Mutating a nanobody against a DUF5666 domain protein

The target is a DUF5666 domain-containing protein from an Acidobacteriota bacterium.

Target sequence: MKLRWIVFLLAVLATLPAFAHGDKKHVIGTIEKISPESVTVKTEDGKSVDVKLAATTAYVTKDRKPAKFSDVAVGQRVVIHATSKGADLIADEVQYAPAGAGAKSGG

Starting nanobody, numbered sequentially: QVQLVESGGGLVQSGDSLRLSCTASGRTDGIEIMGWYRQAPGKRRELVADIESDGSPEYADSVKGRFTISRDNTKDTVYLQMNSLKPEDTAVYYCNAFDSESFESYWGKGTQVTVSS

Predicted starting complex, target first:
Amino acid sequence: MKLRWIVFLLAVLATLPAFAHGDKKHVIGTIEKISPESVTVKTEDGKSVDVKLAATTAYVTKDRKPAKFSDVAVGQRVVIHATSKGADLIADEVQYAPAGAGAKSGG
Amino acid sequence: QVQLVESGGGLVQSGDSLRLSCTASGRTDGIEIMGWYRQAPGKRRELVADIESDGSPEYADSVKGRFTISRDNTKDTVYLQMNSLKPEDTAVYYCNAFDSESFESYWGKGTQVTVSS
């Protein structure tokens, strides 16, 4: 059927149902812990929030320059755009302040 | 370098609606995320909702389906429409803005919302 891929395009153009799954989340705060699999952020409301890191996770500086996981460290300010899936938060993008850009840690 | 002014708080009855507004002024062109936190007496401040400059919203589970956040970038203003209010929504509501250029957060002074049964 020659309309099959048009149906896929139309389905992609349809807005996702009212955040029924894959809810977007912002995790804003300071990195407390980091590993290749996850990052823990002390958020502005004082919670420690665990966010899983995926192979698809993008890393950018505060100026939106491309970066890598290895550039991210404990004590940095971070904004993580994540997707909530069940009990997990999965990082889509980690935006961080490089050393000396508003982040002051005793570490 | 960013000032936030909230309005729209007040005393309402359970089941009522209320709309909060917050307008940013100063260096506003780097504000990427605006939102609302709330703090009830004796409790930690908690996120209620936030919204990116592209209109992508996020909600706390406790307010999903009842509260709607929206943003007018031409006015640097964020709104919180609060429907089906409950006594447990009683709190001081604080506007928050995250500026991606300074990588700093800014806070309003808060507006009281009181929901009586």
């Amino acid at each position: 059927m020659k309309l099959r891929w048009i149906v896929f395009l139309l389905a992609v153009l349809a807005t996702l149902p009212a955040f029924a799954h894959g809810d977007k989340k912002h995790v804003i705060g300071t990195i407390e812990k980091i590993s290749p699999e996850s990052v823990t952020v002390k958020t502005e409301d004082g919670k420690s929030v665990d966010v899983k890191l995926a192979a698809t996770t993008a890393y950018v500086t505060k100026d939106r320059k491309p970066a890598k996981f290895s550039d991210v460290a404990v004590g940095q300010r971070v904004v993580i755009h994540a997707t909530s899936k069940g009990a997990d938060l999965i990082a889509d993008e980690v935006q961080y302040a490089p050393a000396g850009a508003g982040a002051k840690s005793g570490g | 370098q960013v000032q936030l002014v909230e309005s729209g708080g007040g005393l309402v009855q359970s089941g009522d609606s209320l709309r909060l507004s917050c307008t940013a002024s100063g260096r506003t062109d780097g504000i990427e995320i605006m939102g609302w936190y709330r703090q009830a007496p004796g409790k930690r401040r908690e996120l209620v909702a936030d919204i990116e400059s592209d209109g992508s919203p996020e909600y706390a589970d406790s307010v999903k389906g009842r509260f709607t956040i929206s943003r007018d970038n031409t006015k640097d203003t964020v709104y919180l429409q609060m429907n089906s209010l409950k006594p447990e929504d009683t709190a001081v509501y604080y506007c928050n803005a995250f500026d991606s250029e300074s990588f700093e957060s800014y806070w309003g002074k808060g507006t009281q919302v009181t929901v009586s049964s």

Every structure and change in binding here comes from a computer model's assessment of predicted interfaces, and none is measured.

Round 1 applies p.Pro57Phe/p.Glu101Phe to the starting nanobody. Pro57, in CDR2, grazes target Lys24, while Glu101, in CDR3, hydrogen-bonds through its backbone to target Lys62. Predicted binding is essentially unchanged, so the starting design remains the baseline. Phe57 rests against target Gly22, and the nanobody's framework Arg45 gains a hydrogen bond to the backbone of target Glu44. Phe101 keeps the Lys62 bond, which needs no particular side chain.

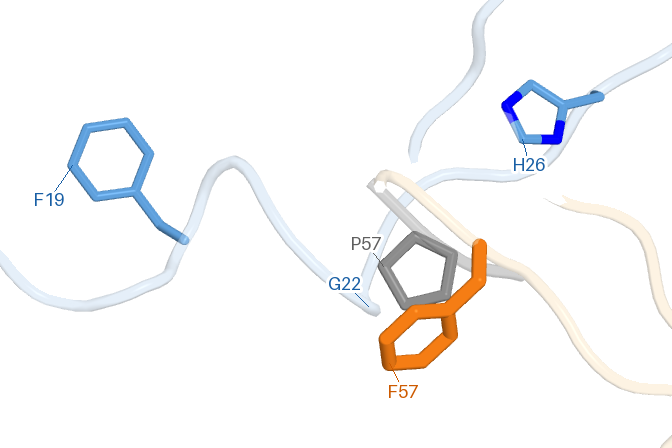
The p.Pro57Phe site with target Phe19, Gly22 and His26, showing the old side chain in gray, the new one in orange and the target's residues in blue. In every panel, a dashed line is a polar contact in that particular model; the text follows the consensus of the predictions, so the two can differ.

Round 2 tries p.Glu52Leu/p.Phe98Asn. Glu52 in CDR2 hydrogen-bonds to target His26 and His81, and Phe98 in CDR3 lies against target Ile28 and Val79. Computed binding goes down sharply, and the model cannot place the nanobody reliably. Leucine cannot make those hydrogen bonds, and asparagine is a poor partner for hydrocarbon side chains, so either swap could be responsible.

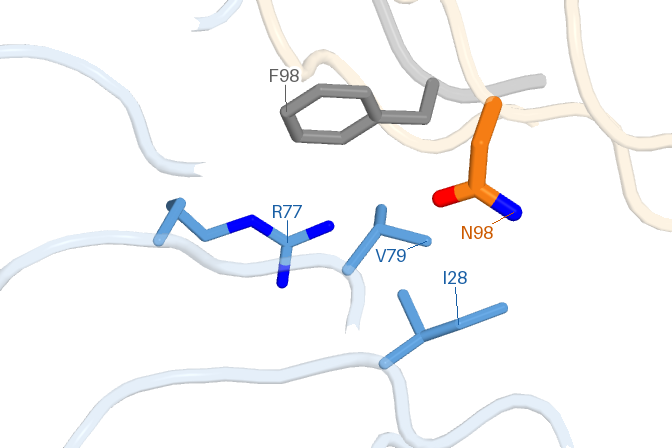
The p.Phe98Asn site with target Ile28, Arg77 and Val79.

Round 3 is p.Glu101Gln/p.Phe103Glu, both in CDR3. Glu101 has its backbone bond to target Lys62, and Phe103 nestles among target Lys62, Arg77, Val78, Val79, Gln95, Tyr96 and Ala97. This variant is far less likely to bind, by the model, and has no dependable pose. Despite the lysine and arginine, that pocket probably offers mostly nonpolar surface, including their hydrocarbon stems, where a carboxylate would be costly to bury.

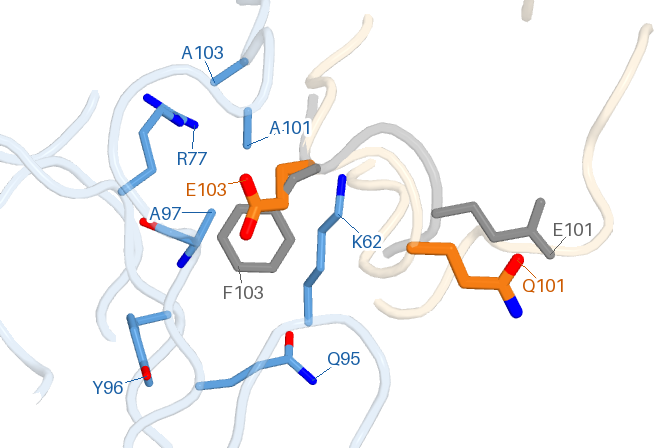
The p.Glu101Gln/p.Phe103Glu sites with target Lys62, Arg77, Gln95, Tyr96 and Ala97.

Round 4 combines p.Glu58Asp/p.Phe103Leu. Glu58 in CDR2 leans on target Lys25 and hydrogen-bonds to target His26, backbone included, while Phe103 occupies its pocket. Predicted binding is reduced. Asp58 finds no lasting partner. Leu103 stays in the pocket, with a backbone bond to target Arg77, but no longer reaches target Val78 or Val79. Both side chains are shorter, and either loss could matter.

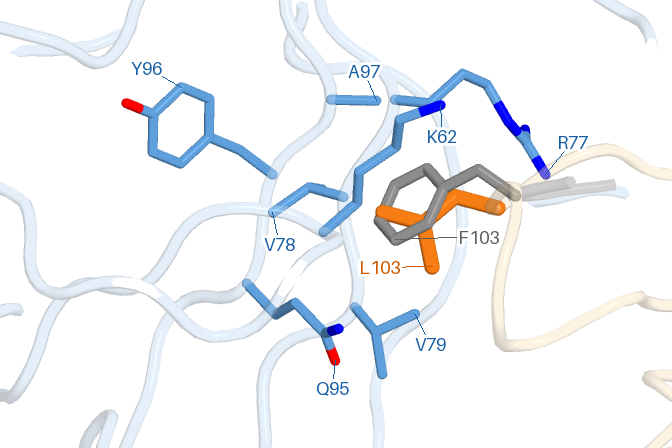
The p.Phe103Leu site with target Lys62, Arg77, Val78, Val79 and Tyr96.

In round 5 the mutations are p.Ser56Arg/p.Phe103Asp. Ser56 in CDR2 only brushes target His26, whereas Phe103 is surrounded by its pocket. The pair is predicted to be severely damaging, leaving the binding geometry uncertain. Aspartate trades the ring for a small charged group, and arginine brings positive charge toward a lysine-rich stretch of the target. Both plausibly hurt.

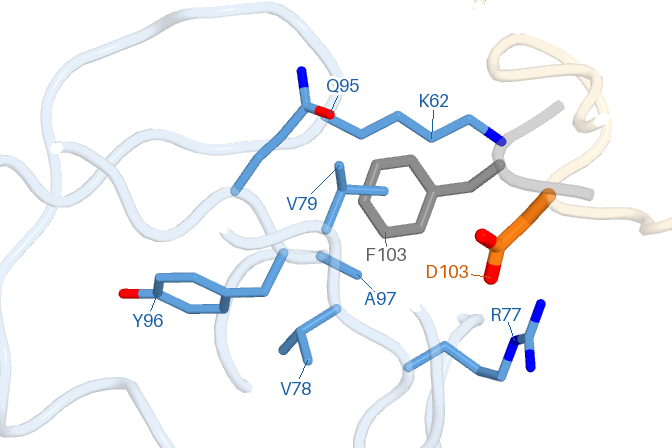
The p.Phe103Asp site with target Lys62, Arg77, Val79 and Tyr96.

Round 6 tests p.Glu52Asn/p.Ser105Trp. Glu52 bonds to the two target histidines, and Ser105 in CDR3 hydrogen-bonds to target Glu44 and Arg77. Computed binding drops a long way, and no convincing complex emerges. Asparagine may be too short to replace the glutamate, and tryptophan may crowd a spot that suits a small hydroxyl.

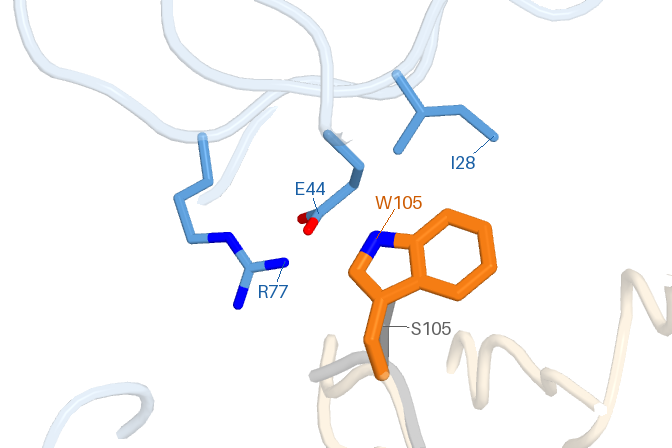
The p.Ser105Trp site with target Ile28, Glu44 and Arg77.

Round 7 brings p.Glu58Asp/p.Phe98Leu. Glu58 contacts target Lys25 and His26, and Phe98 covers target Ile28 and Val79. Predicted binding is improved, and this becomes the baseline. Asp58 now forms a salt bridge with Lys25 and keeps the bond to the His26 backbone. Leu98 touches only Ile28, but the nanobody's Ile33 shifts its packing from His26 to Val79. Elsewhere, nanobody Glu52 settles against target His81 and Arg45 bonds to the target Glu44 backbone, while Ser105 loses target Arg77. The same Asp58 had no steady partner in round 4, so its contribution seems to depend on the rest of the interface.

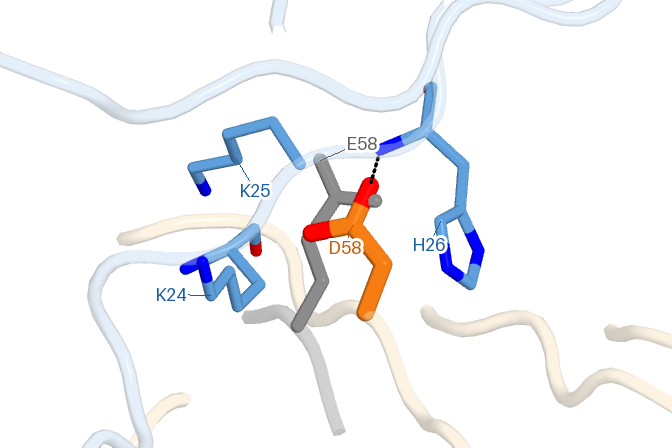
The p.Glu58Asp site with target Lys24, Lys25 and His26.

Round 8 makes p.Glu101Asp/p.Phe103Glu. In the new baseline, Glu101 forms a salt bridge with target Lys62 but also sits near the like-charged target Asp63. Phe103 fills its pocket and bonds through its backbone to target Arg77. Predicted binding is greatly reduced, with no trustworthy pose. Position 101 keeps its charge, so the glutamate at 103 is the likelier culprit, as in round 3.

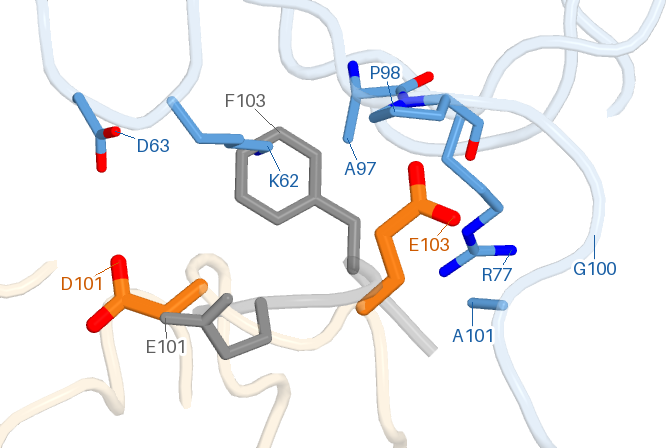
The p.Glu101Asp/p.Phe103Glu sites with target Lys62, Asp63, Arg77 and Ala97.

Round 9 introduces p.Asp50Trp/p.Phe103Tyr. Asp50 in CDR2 touches and hydrogen-bonds to target His26, and Phe103 holds its usual place. By the model, the result is much less likely to bind. Tyr103 keeps the pocket contacts and adds a hydrogen bond to target Gln95, but Trp50 gives up His26 for target Ile28. Nanobody Arg45, Leu47 and Tyr59 lose their bonds to target Glu44, Asp45 and Lys25 respectively, which suggests that the bulky tryptophan pushes this face out of position.

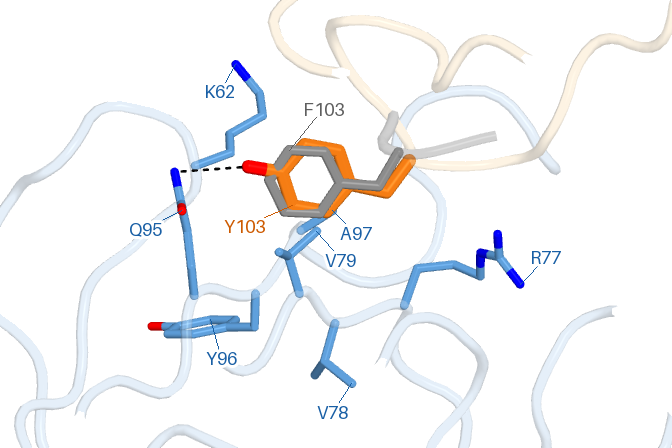
The p.Phe103Tyr site with target Lys62, Arg77, Val79 and Gln95.

Round 10 pairs p.Tyr59Trp/p.Ser102Arg. Tyr59 in CDR2 makes a backbone hydrogen bond to target Lys25, and Ser102 in CDR3 skims target Arg77, Ala97, Ala101 and Gly102. Computed binding falls steeply, and the model settles on no clear arrangement. The new arginine could be repelled by Arg77, or the tryptophan could displace the backbone that makes the bond.

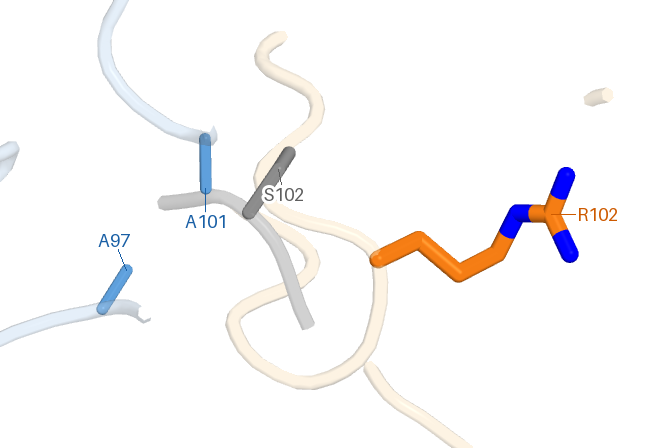
The p.Ser102Arg variant overlaid on the baseline pose, with target Ala97 and Ala101.

Round 11 turns to p.Asp50Pro/p.Asp58Ala. Both aspartates hydrogen-bond to target His26, and Asp58 also pairs with target Lys25. The combination is predicted to be damaging. Pro50 and Ala58 still touch His26, but the hydrogen bonds and salt bridge are gone. Nanobody Ile33 also loses its packing with target Ile28, as does Glu52 with both histidines. Simple contact apparently cannot replace the polar bonds here.

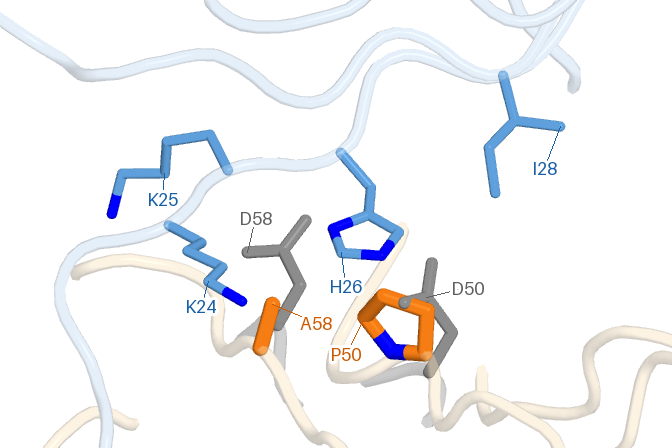
The p.Asp50Pro/p.Asp58Ala sites with target Lys24, Lys25, His26 and Ile28.

Round 12 changes the same aspartates, the partners of target Lys25 and His26, with p.Asp50Gly/p.Asp58Ser. Predicted binding is heavily reduced, and the nanobody's placement becomes unreliable. Both carboxylates are again missing, and glycine also removes the side chain that touched His26, which may explain the larger drop.

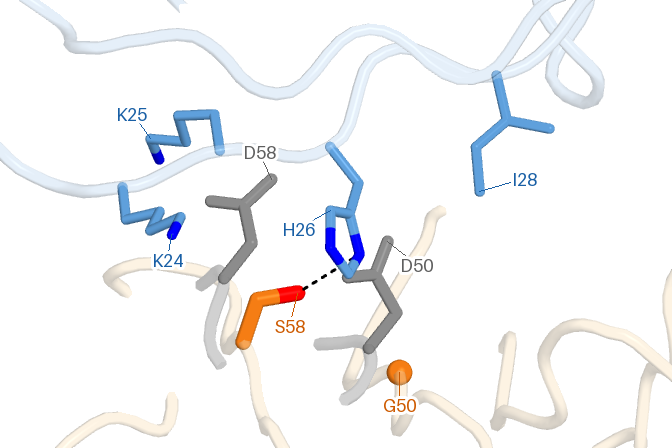
The p.Asp50Gly/p.Asp58Ser sites with target Lys24, Lys25, His26 and Ile28.

Round 13 swaps two serines, p.Ser56Asn/p.Ser102Tyr. Ser56 lies just within reach of target His26, and Ser102 makes glancing contact around target Arg77 and Ala97. Computed binding goes up, and both mutations join the baseline. Asn56 lightly touches target Lys24 and His26, Tyr102 lightly touches Arg77 and Ala97, and nanobody Glu104 loses its contact with Arg77. These contacts do not explain the gain.

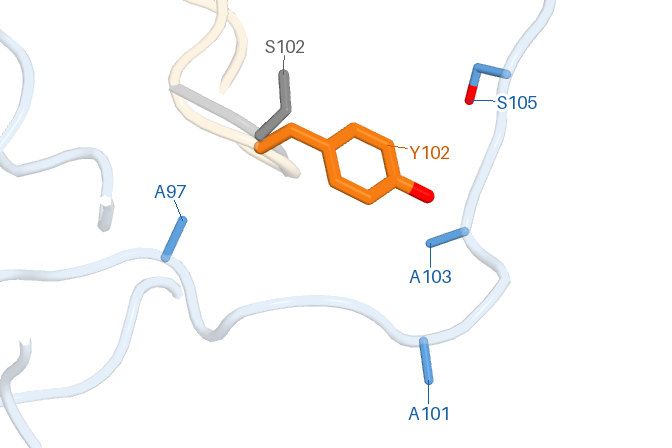
The p.Ser102Tyr site with target Ala97, Ala101, Ala103 and Ser105.

Round 14 is p.Leu98Trp/p.Phe103Leu. Leu98 sits against target Ile28, and Phe103 spans the pocket from target Lys62 to Val79. The model makes this variant far less likely to bind and gives it no credible pose. Tryptophan may be too large beside Ile28, while leucine underfills the pocket, as it appeared to in round 4.

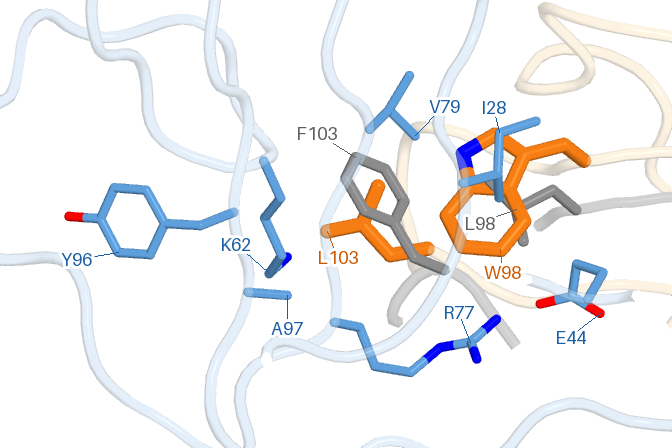
The p.Leu98Trp/p.Phe103Leu sites with target Ile28, Lys62, Arg77 and Val79.

Round 15 makes two CDR2 mutations, p.Asn56Asp/p.Tyr59Phe. Asn56 grazes target Lys24 and His26, and Tyr59 has its backbone bond to target Lys25. The pair is predicted to be advantageous and is carried forward as the baseline. Asp56 gains a hydrogen bond to His26, while Phe59 keeps the backbone bond without the hydroxyl. Another carboxylate beside the target's histidines and lysines is a plausible reason, though neither mutation is tested alone.

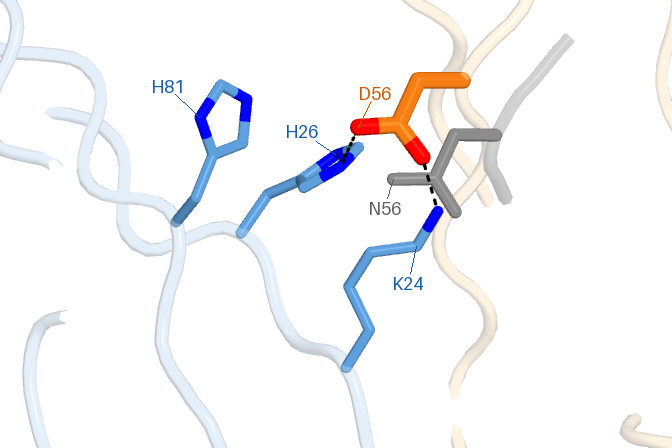
The p.Asn56Asp site with target Lys24, His26 and His81.

Round 16 tries p.Glu101Gly/p.Tyr102Thr. In this baseline, Glu101 only skirts target Lys62, Ala97 and Pro98, and Tyr102 rests on target Gly100. Computed binding goes down. Gly101 and Thr102 make only faint contacts, and the packing against Gly100 disappears. Losing the ring may matter, and glycine may make CDR3 too flexible.

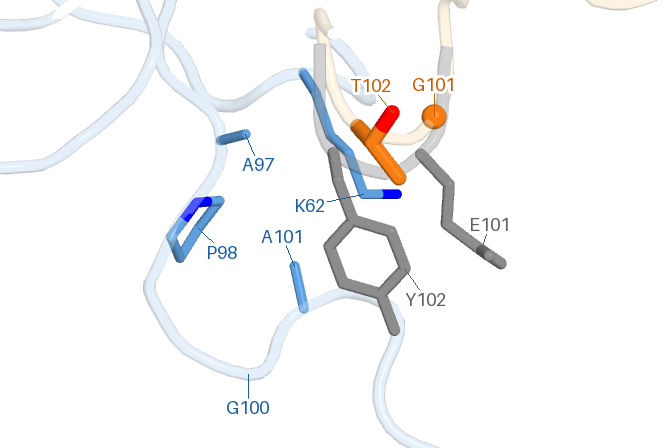
The p.Glu101Gly/p.Tyr102Thr sites with target Lys62, Ala97, Pro98 and Gly100.

Round 17 puts charges into CDR3 with p.Leu98Glu/p.Tyr102Lys, replacing the residues that meet target Ile28 and Gly100. This is predicted to be highly damaging, and the docking is left unresolved. Glutamate is a poor match for the nonpolar Ile28, and lysine, like the arginine in round 10, may be unwelcome near target Arg77.

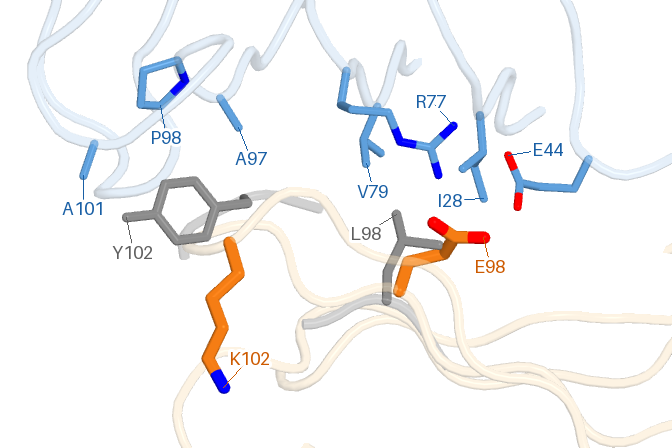
The p.Leu98Glu/p.Tyr102Lys variant overlaid on the baseline pose, with target Ile28, Arg77, Val79 and Ala97.

Round 18 tests p.Ile33Leu/p.Leu98Gly. Ile33 in CDR1 covers target Ile28 and Val79, and Leu98 shares Ile28 with it. Predicted binding is strongly reduced, with no well-defined complex. Glycine probably leaves a gap over this hydrophobic patch, and leucine's different branching at 33 may worsen the fit.

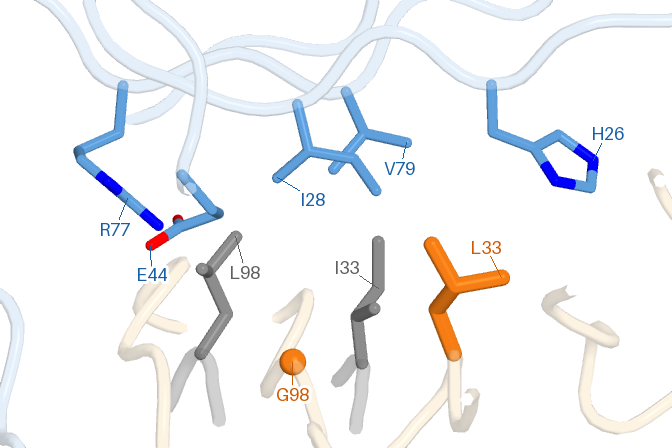
The p.Ile33Leu/p.Leu98Gly sites with target His26, Ile28 and Val79.

Round 19 applies p.Ser100Ala/p.Phe103Tyr. Ser100 in CDR3 brushes target Lys62, and Phe103 sits in its pocket. The variant is less likely to bind, by the model. Ala100 has the same faint contact, and Tyr103 again keeps the pocket and adds a bond to target Gln95. The contacts give no clear reason for the decline, but an extra hydrogen bond evidently does not guarantee a better prediction.

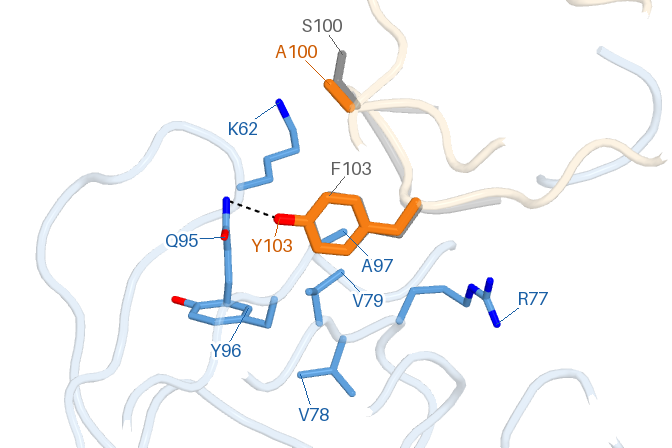
The p.Ser100Ala/p.Phe103Tyr sites with target Lys62, Arg77, Val79 and Gln95.

The best design overall comes from round 15 and carries p.Ser56Asp/p.Glu58Asp/p.Tyr59Phe/p.Phe98Leu/p.Ser102Tyr. Its predicted binding is greatly improved over the start, and the model is confident of its interface.

Final nanobody: QVQLVESGGGLVQSGDSLRLSCTASGRTDGIEIMGWYRQAPGKRRELVADIESDGDPDFADSVKGRFTISRDNTKDTVYLQMNSLKPEDTAVYYCNALDSEYFESYWGKGTQVTVSS

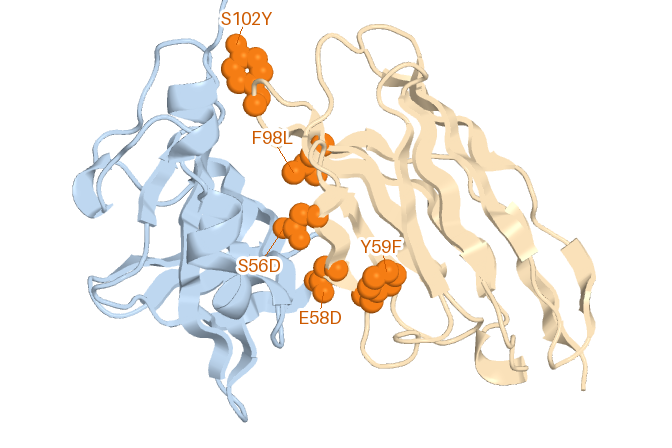
The whole final complex, with the target in pale blue, the nanobody in pale orange and side chains that differ from the start as orange spheres.

Mutations always come in pairs here, so preferences at single positions are inferences. The predictions favor an acidic CDR2 facing target Lys25, His26 and His81, supplied by nanobody Asp50, Glu52, Asp56 and Asp58, with Phe59 bonding through its backbone. They also favor medium-sized hydrophobic side chains, Ile33 and Leu98, over the target's Ile28 and Val79 patch, and phenylalanine at 103 in the pocket lined by target Lys62, Arg77, Val79 and Tyr96. Every variant that replaces Phe103 fares worse, even with tyrosine.

Around the edges, the favored design has Tyr102 against target Gly100 and a small Ser105 bonding to target Glu44. Its framework helps too, with Tyr37, Arg45 and Trp107 around Glu44 and Asp61 pairing with target Lys25. The predictions argue against acids at nanobody positions 98 and 103, polar residues or glycine at 98, positive charge at 56 or 102, loss of the CDR2 carboxylates, and tryptophan at 50, 59, 98 or 105.